# Edit by edit: a minibinder for a DUF4424 protein

The target is a DUF4424 domain-containing protein from Candidatus Marinimicrobia, possibly a single domain of it. Its binding site centres on two stretches of beta strand and their neighbouring loops, one rich in aromatic residues and the other a mix of charged, polar and nonpolar ones.

Target sequence: MGRSYSQSFRFYFSGWNFPLRWIWGLWLLPIITFSQPVTFNRERIEVSVINNLSWVKGTYHFVNHGPLDIRHSIYYPFSSANHQSKPLSISVNDLNNQTAIPFTELSGSALFSLLIPGNTEKIFQVVYCQAVPDSTFEYILTTTAAWHKPLEHAEYVVTLHNGYRLKSITLPYDYQSVREDSISYFITRENFMPDTNLEIKWEGNLP

Starting minibinder, 71 residues: QSFIYSVVVKAKNEKGKEGLFRLTFVVDKDGNVSPAAPPIPVDGKLKEKDLNDEWEAEIDLDKLDDGVYFR

The two are predicted to dock like this:
């Protein structure tokens, strides 16, 4: 699967999309744009806070609505807010094929690509861990705006271990579930365009 | 038969500064390359003045699997 040939190409371009000075004079060239065939439709984000570490398991659903196969890069950012460390571990997996996806770690992000066959859904998962020394964790949601379309369905599950108690959360939860050593908070949204990041603050032991 | 690439690449401007851009192009069955969308800067490191420059990227399709920059 993937590319069928070994060639390099060289592109020359303006950092602005299309220099308007080429459209000067009596003739205006039409600006032709293509619709993006890939949509970001669903996510499920599971956050577990234990021993001053935050574990994230993100599951993401992309759909290629066009007939052509597409190789699409994902620029996946990690928050450094609240003294969150660089990720201590990262894995990226294709859930359709149950295979690892190669990635490059950049400063504050992971870069990888997906091969999405025409008229199919790609489901992938990112798992990572950050140290959270300030009893606060931020997960970046506002990058969803780059897709110019709300998520059809979004689920967020936050689990606090070690007797931690929730102090605040930027997305109000719908339900909670209490277990012997943890409390889980469940958030479901439909047709959701995040306007703030998911930020979670907790404090000490249960009373 | 044709294949769409929407990929993040490393490019260099006329002054030697490097930046990340999303390029979108189609490669047909004969290997012809057709740009399909304007370039989009990524990661926010570039200032507005840098976007006025001319940029060059070399893309090696075999190296796109892990998102590594092209030489």
């Amino acid at each position: 699967m993937g590319r069928s040939y070994s060639q390099s190409f060289r592109f020359y371009f303006s950092g602005w999309n299309f220099p308007l000075r080429w459209i000067w004079g009596l003739w205006l060239l039409p600006i032709i744009t293509f619709s993006q065939p890939v949509t970001f439709n669903r996510e499920r984000i599971e956050v577990s806070v234990i021993n001053n570490l935050s574990w994230v398991k993100g599951t993401y659903h992309f759909v290629n609505h066009g007939p052509l196969d597409i190789r699409h890069s994902i620029y996946y950012p990690f928050s450094s807010a609240n003294h969150q460390s660089k990720p201590l571990s990262i894995s990226v997996n294709d859930l359709n094929n149950q295979t690892a996806i190669p990635f490059t770690e950049l400063s504050g992000s992971a870069l990888f690509s997906l091969l999405i066959p025409g008229n199919t859904e790609k489901i992938f998962q990112v798992v990572y861990c950050q140290a959270v020394p300030d009893s606060t964790f931020e997960y970046i949601l506002t990058t969803t705006a780059a897709w110019h379309k709300p998520l059809e369905h979004a689920e967020y599950v936050v689990t606090l271990h070690n007797g931690y108690r929730l102090k605040s959360i930027t997305l109000p939860y719908d339900y909670q579930s209490v277990r012997e050593d943890s409390i889980s908070y469940f958030i479901t949204r439909e047709n959701f365009m995040p306007d703030t990041n998911l930020e979670i603050k907790w404090e000490g032991n249960l009373p | 038969q044709s294949f769409i690439y929407s990929v993040v690449v490393k490019a260099k401007n006329e002054k030697g500064k490097e930046g990340l851009f999303r390029l979108t192009f189609v490669v047909d069955k004969d290997g012809n390359v057709s740009p399909a969308a304007p370039p989009i800067p990524v990661d926010g490191k570039l200032k507005e003045k840098d976007l006025n420059d001319e940029w060059e990227a070399e893309i090696d399709l075999d190296k796109l699997d892990d998102g590594v920059y092209f030489r």

All structures and binding outcomes here are computed predictions, with no experiment behind them.

The starting binder pairs its first strand with the backbone of target D69, R71 and S73, and its fourth strand with target F9, F11 and F13. Its helix rests against target W16. Each candidate makes swaps in the working design, the best binder so far, and is compared with it.

## F3->H + D66->I

Predicted affinity for the F3->H + D66->I variant goes down. Binder F3, on the first strand, lies against target D69, R71 and L115, while loop residue D66 only grazes target T104. The candidate cannot be placed confidently on the target. Polar histidine may suit the leucine less well, though either swap could be responsible.

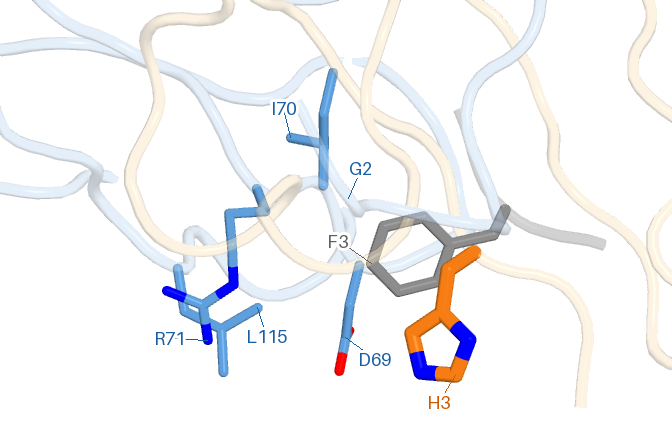
F3->H near target D69, R71 and L115, with the old side chain gray, the new one orange and target residues blue. Only one of the repeated predictions is pictured each time, with dashes for its possible hydrogen bonds; only those that persist from model to model count as bonds in the text.

## R22->H + I59->L

The computed change in binding for R22->H + I59->L is a decrease. Binder R22, on the second strand, touches target H72 and hydrogen-bonds to the S73 backbone. Binder I59, on the fourth, pairs with target F9 and leans on F11. No reliable pose emerges, so lost reach at 22 and altered branching at 59 are only possible explanations.

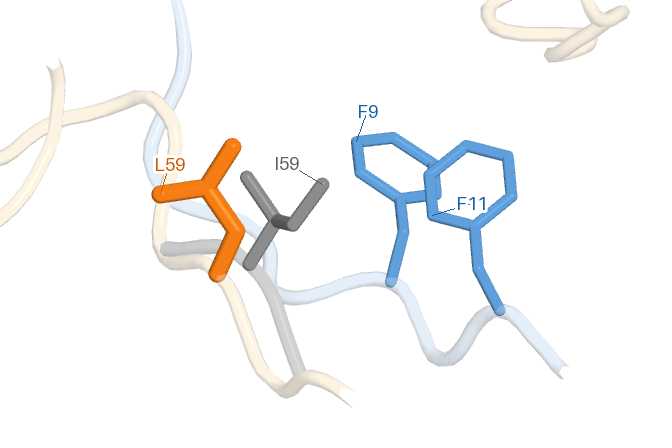
I59->L overlaid on the earlier pose, beside target F9 and F11.

## F21->V + E58->Q

Under F21->V + E58->Q, predicted binding is worse. Binder F21, on the second strand, covers target F13 and G15, while binder E58 hydrogen-bonds to target S8 and forms a salt bridge with R10. Removing an aromatic ring and a charge could weaken both patches, but the new pose is too uncertain to tell.

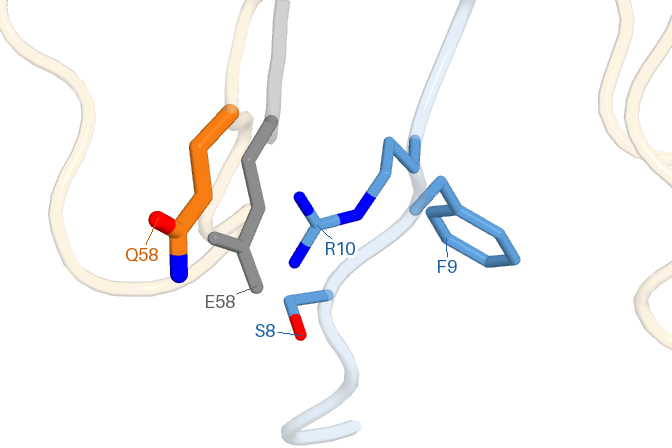
E58->Q overlaid on the earlier pose, beside target S8, F9 and R10.

## F3->M + L61->F

The modelled interface for F3->M + L61->F is likely better than the working design's. Binder M3 keeps contact with target D69 and R71 but leaves L115. In the loop after the fourth strand, F61 pairs with target Q7 and touches F9, just as leucine does. Binder E58 loses its salt bridge to target R10.

A ring may fit the aromatic patch better, although the contacts do not explain the gain. Both swaps carry forward.

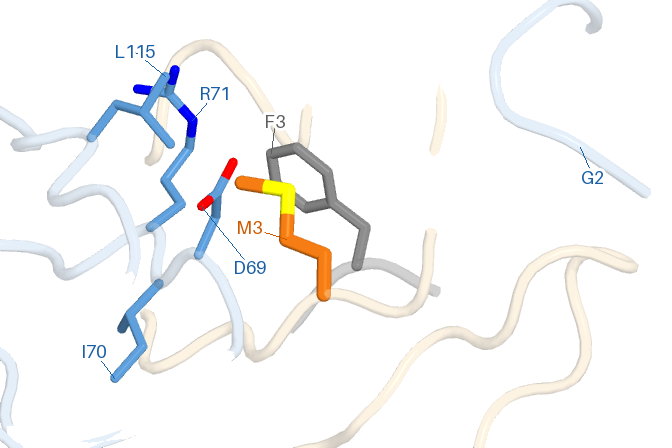
F3->M among target D69, R71 and L115.

## Y5->L + L20->K

Predicted affinity for Y5->L + L20->K falls sharply. Binder Y5, on the first strand, rests on target R71, and binder L20, on the second, rests on target Y75. The candidate has no dependable pose. Plausibly, the arginine loses a flat ring to lie against while the tyrosine loses a nonpolar partner.

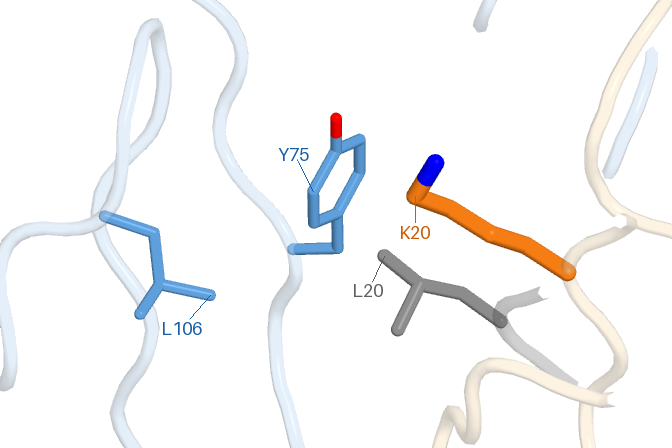
L20->K beside target Y75 and L106.

## Y5->R + D65->S

For Y5->R + D65->S, the expected change in binding is a large decrease. Both original residues touch target R71, with loop residue D65 adding a salt bridge and a hydrogen bond. Bringing in a positive charge while removing a negative one may repel that arginine, though there is no trustworthy pose to check.

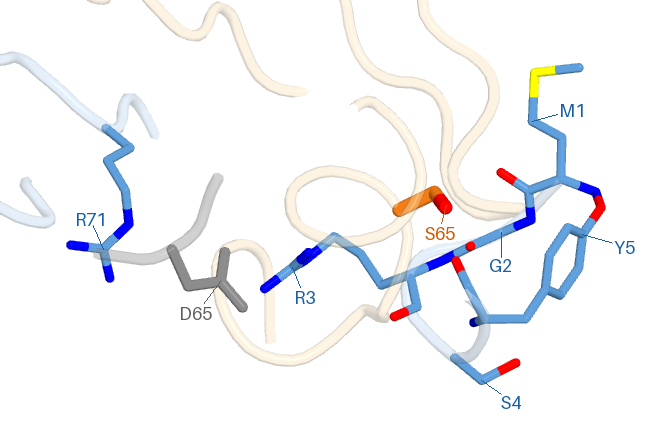
D65->S overlaid on the earlier pose, near target R3 and R71.

## P35->N + E48->R

With P35->N + E48->R, modelled binding is better. On the third strand, binder P35 touches target W22, whereas N35 finds no steady partner. In the helix, R48 lies against target W16, as the glutamate does.

Arginine can interact favorably with the face of a tryptophan ring, a possible reason for the gain, but neither swap is tested alone. Both join the working design.

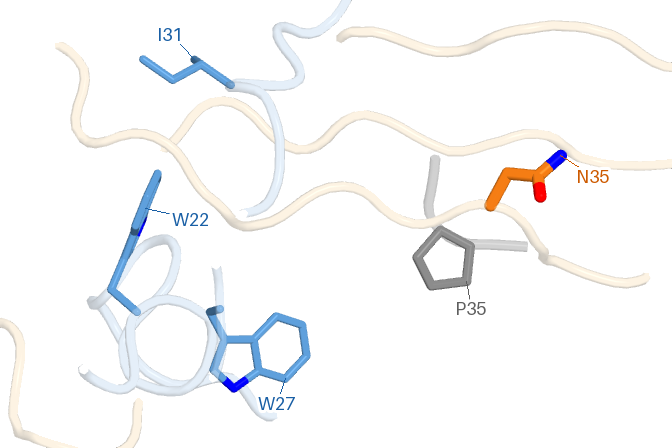
P35->N near target W22, W27 and I31.

## M3->K + N52->V

The computed interface for M3->K + N52->V is likely far worse than the working design's. Binder M3 now sits against target D69 and L115, and helix residue N52 touches and hydrogen-bonds to target W16. Lysine brings charge near the leucine, and valine's side chain cannot hydrogen-bond. Either could matter, and the candidate's placement is unresolved.

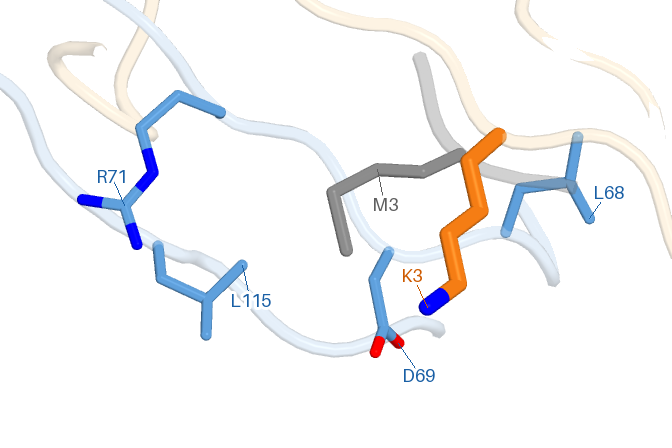
M3->K overlaid on the earlier pose, among target L68, D69, R71 and L115.

## R22->Q + R71->N

Predicted affinity for the R22->Q + R71->N variant goes up. Binder Q22 keeps the hydrogen bond to the target S73 backbone and adds one to H72, suggesting that a neutral amide suits this spot. The binder's own position 71, at its tail, has no steady contact before or after.

Elsewhere, binder N35 and A37 reach target F34, and binder S6 gains a hydrogen bond to target S73 as binder V8 lets go of it. Binder E58 loses its bond to target S8. The swaps share the credit, and both are kept.

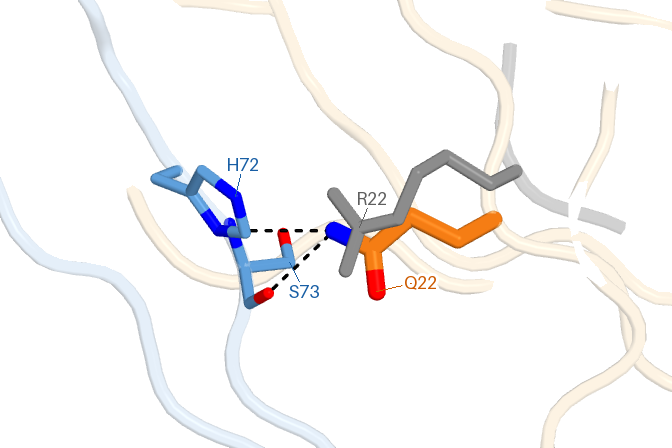
R22->Q beside target H72 and S73.

## V68->Q + Y69->Q

There is essentially no change in predicted binding for V68->Q + Y69->Q. In the binder's tail, position 68 trades nonpolar contact with target L111 and F112 for a hydrogen bond to T104, and position 69 loses a faint touch on L111. Binder F70 gains target L106, while binder V33 leaves target F11. These trades may cancel, and neither swap is kept.

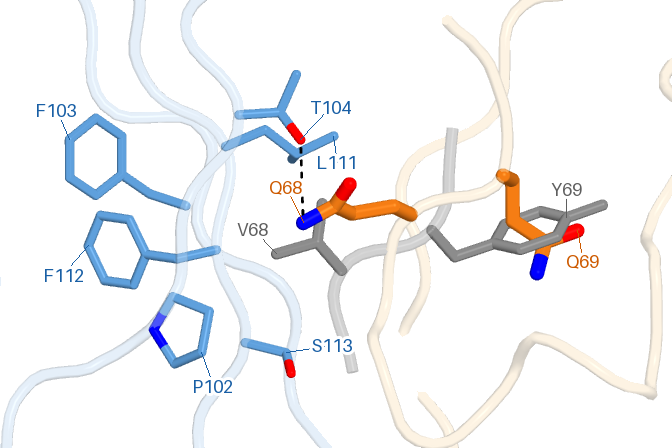
V68->Q + Y69->Q near target T104, L111 and F112.

## V7->A + F61->Y

Under V7->A + F61->Y, computed binding is worse. Binder position 7, on the first strand, only brushes target S73 either way. Binder Y61 leaves target F9 and F11 for target R3, Y5 and Q7, and its backbone pairing moves from Q7 to Y5.

The pose shifts, pulling binder A11 and L23 off target F13. The added hydroxyl may favor more polar surroundings at the expense of the aromatic patch.

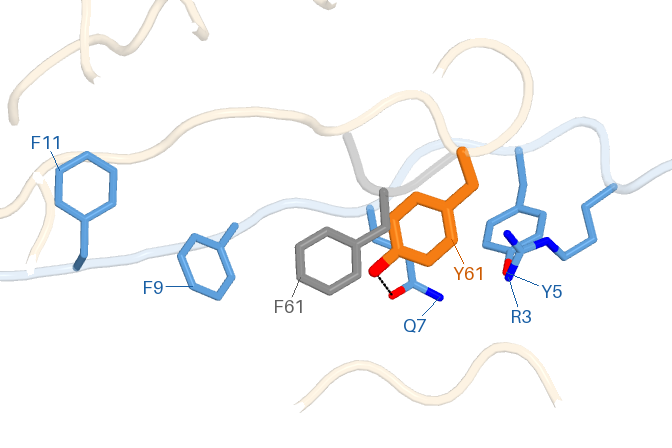
F61->Y among target R3, Y5, Q7, F9 and F11.

## N35->P + V42->L

The modelled interface for N35->P + V42->L is likely about equal to the working design's. Binder N35 now hydrogen-bonds to the target I32 backbone and rests on F34, while proline merely skims F34. Binder loop position 42 loosens its contact with target Y75. New contacts from binder V8 to target S73 and Y75 may compensate. The working design stays.

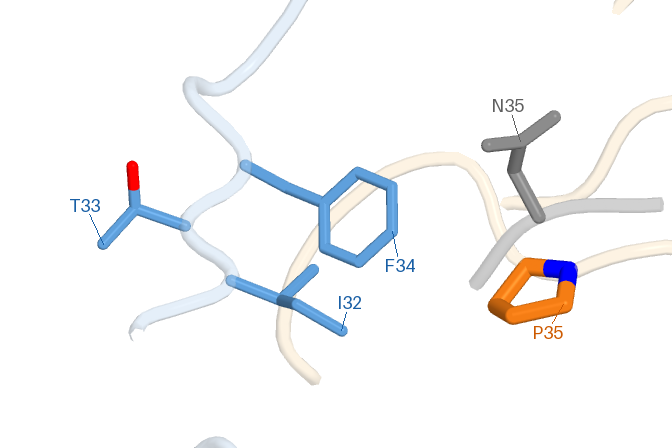
N35->P beside target I32, T33 and F34.

## R48->H + D60->S

Predicted affinity for R48->H + D60->S drops. Binder H48 still touches target W16, and on the fourth strand S60 hydrogen-bonds to target S8, which aspartate only grazes. However, the pose moves: binder I4 and V26 leave target F34, and binder Q22 loses its bond to target H72. A shorter, mostly neutral histidine may be a poorer partner for tryptophan, though the lost charge at 60 could also contribute.

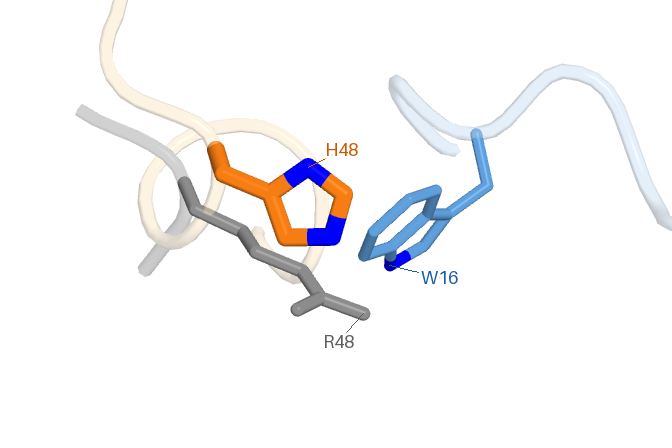
R48->H beside target W16.

## S6->L + E54->L

The computed change in binding for S6->L + E54->L is a decrease. Binder L6 preserves the backbone pairing with target R71 and S73, and L54, on the fourth strand, still touches target Y12. Binder Q22, however, loses its hydrogen bonds to target H72 and S73. The bulkier side chain at 6 may crowd it out.

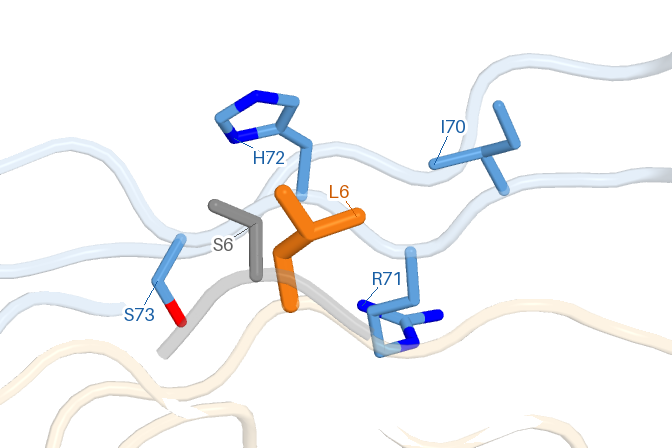
S6->L alongside target I70, R71, H72 and S73.

## D60->G + D65->V

Under D60->G + D65->V, predicted binding is far worse. Before and after, binder position 60 only skims target Q7 and S8, and position 65 only skims target R71. Binder F61 loses target F11, although binder L23 and F25 gain it, and binder S6 loses a hydrogen bond to target S73.

These contacts hardly explain so large a drop. Glycine may loosen the strand, or the lost negative charges may matter at longer range.

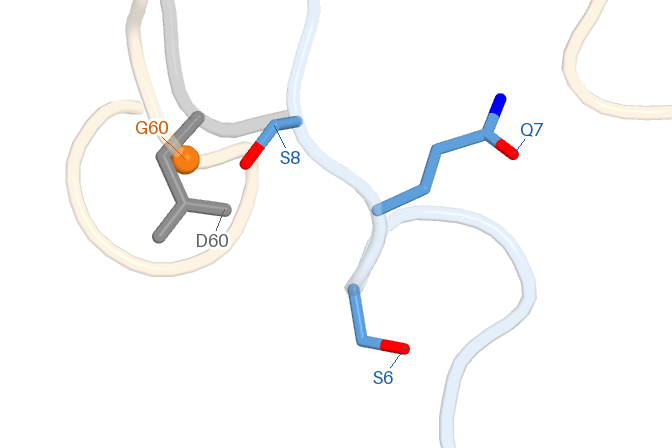
D60->G beside target S6, Q7 and S8.

## What this target wants

The best design combines F3->M + L61->F, P35->N + E48->R and R22->Q + R71->N, and its predicted binding is far better than the starting binder's.

Final sequence: QSMIYSVVVKAKNEKGKEGLFQLTFVVDKDGNVSNAAPPIPVDGKLKRKDLNDEWEAEIDFDKLDDGVYFN

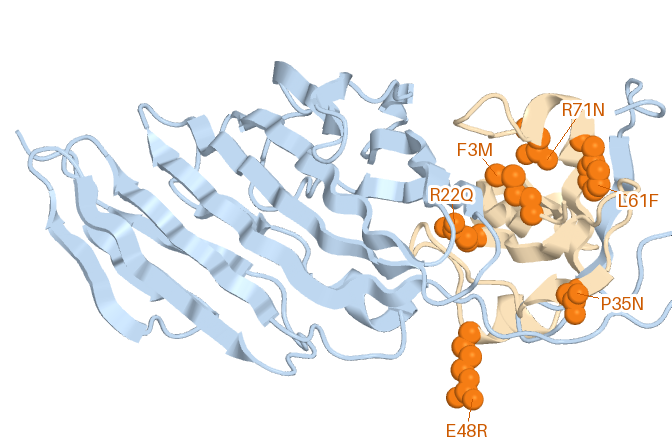
The final complex, with the target pale blue, the binder pale orange and the side chains that differ from the start as orange spheres.

The predictions favor backbone pairing along both target stretches: binder I4 and S6 with target D69, R71 and S73, and binder W55, A57, I59 and F61 with target F13, F11, F9 and Q7. Nonpolar side chains at binder 21, 23, 55, 59 and 61 cover the target's phenylalanines.

Because swaps come in pairs, individual preferences are inferences. On the binder, the models favor a nonpolar residue at 3 and 20, an aromatic at 5 against target R71, a small residue at 6, and glutamine at 22 for target H72 and S73. Arginine at 48 and asparagine at 52 appear to suit target W16. Binder positions 35, 42, 68 and 69 look more tolerant.

The predictions argue against positive charge at binder 3, 5 or 20, bulk at 6, tyrosine at 61, and removing the aspartates at 60 and 65, however light their contacts appear.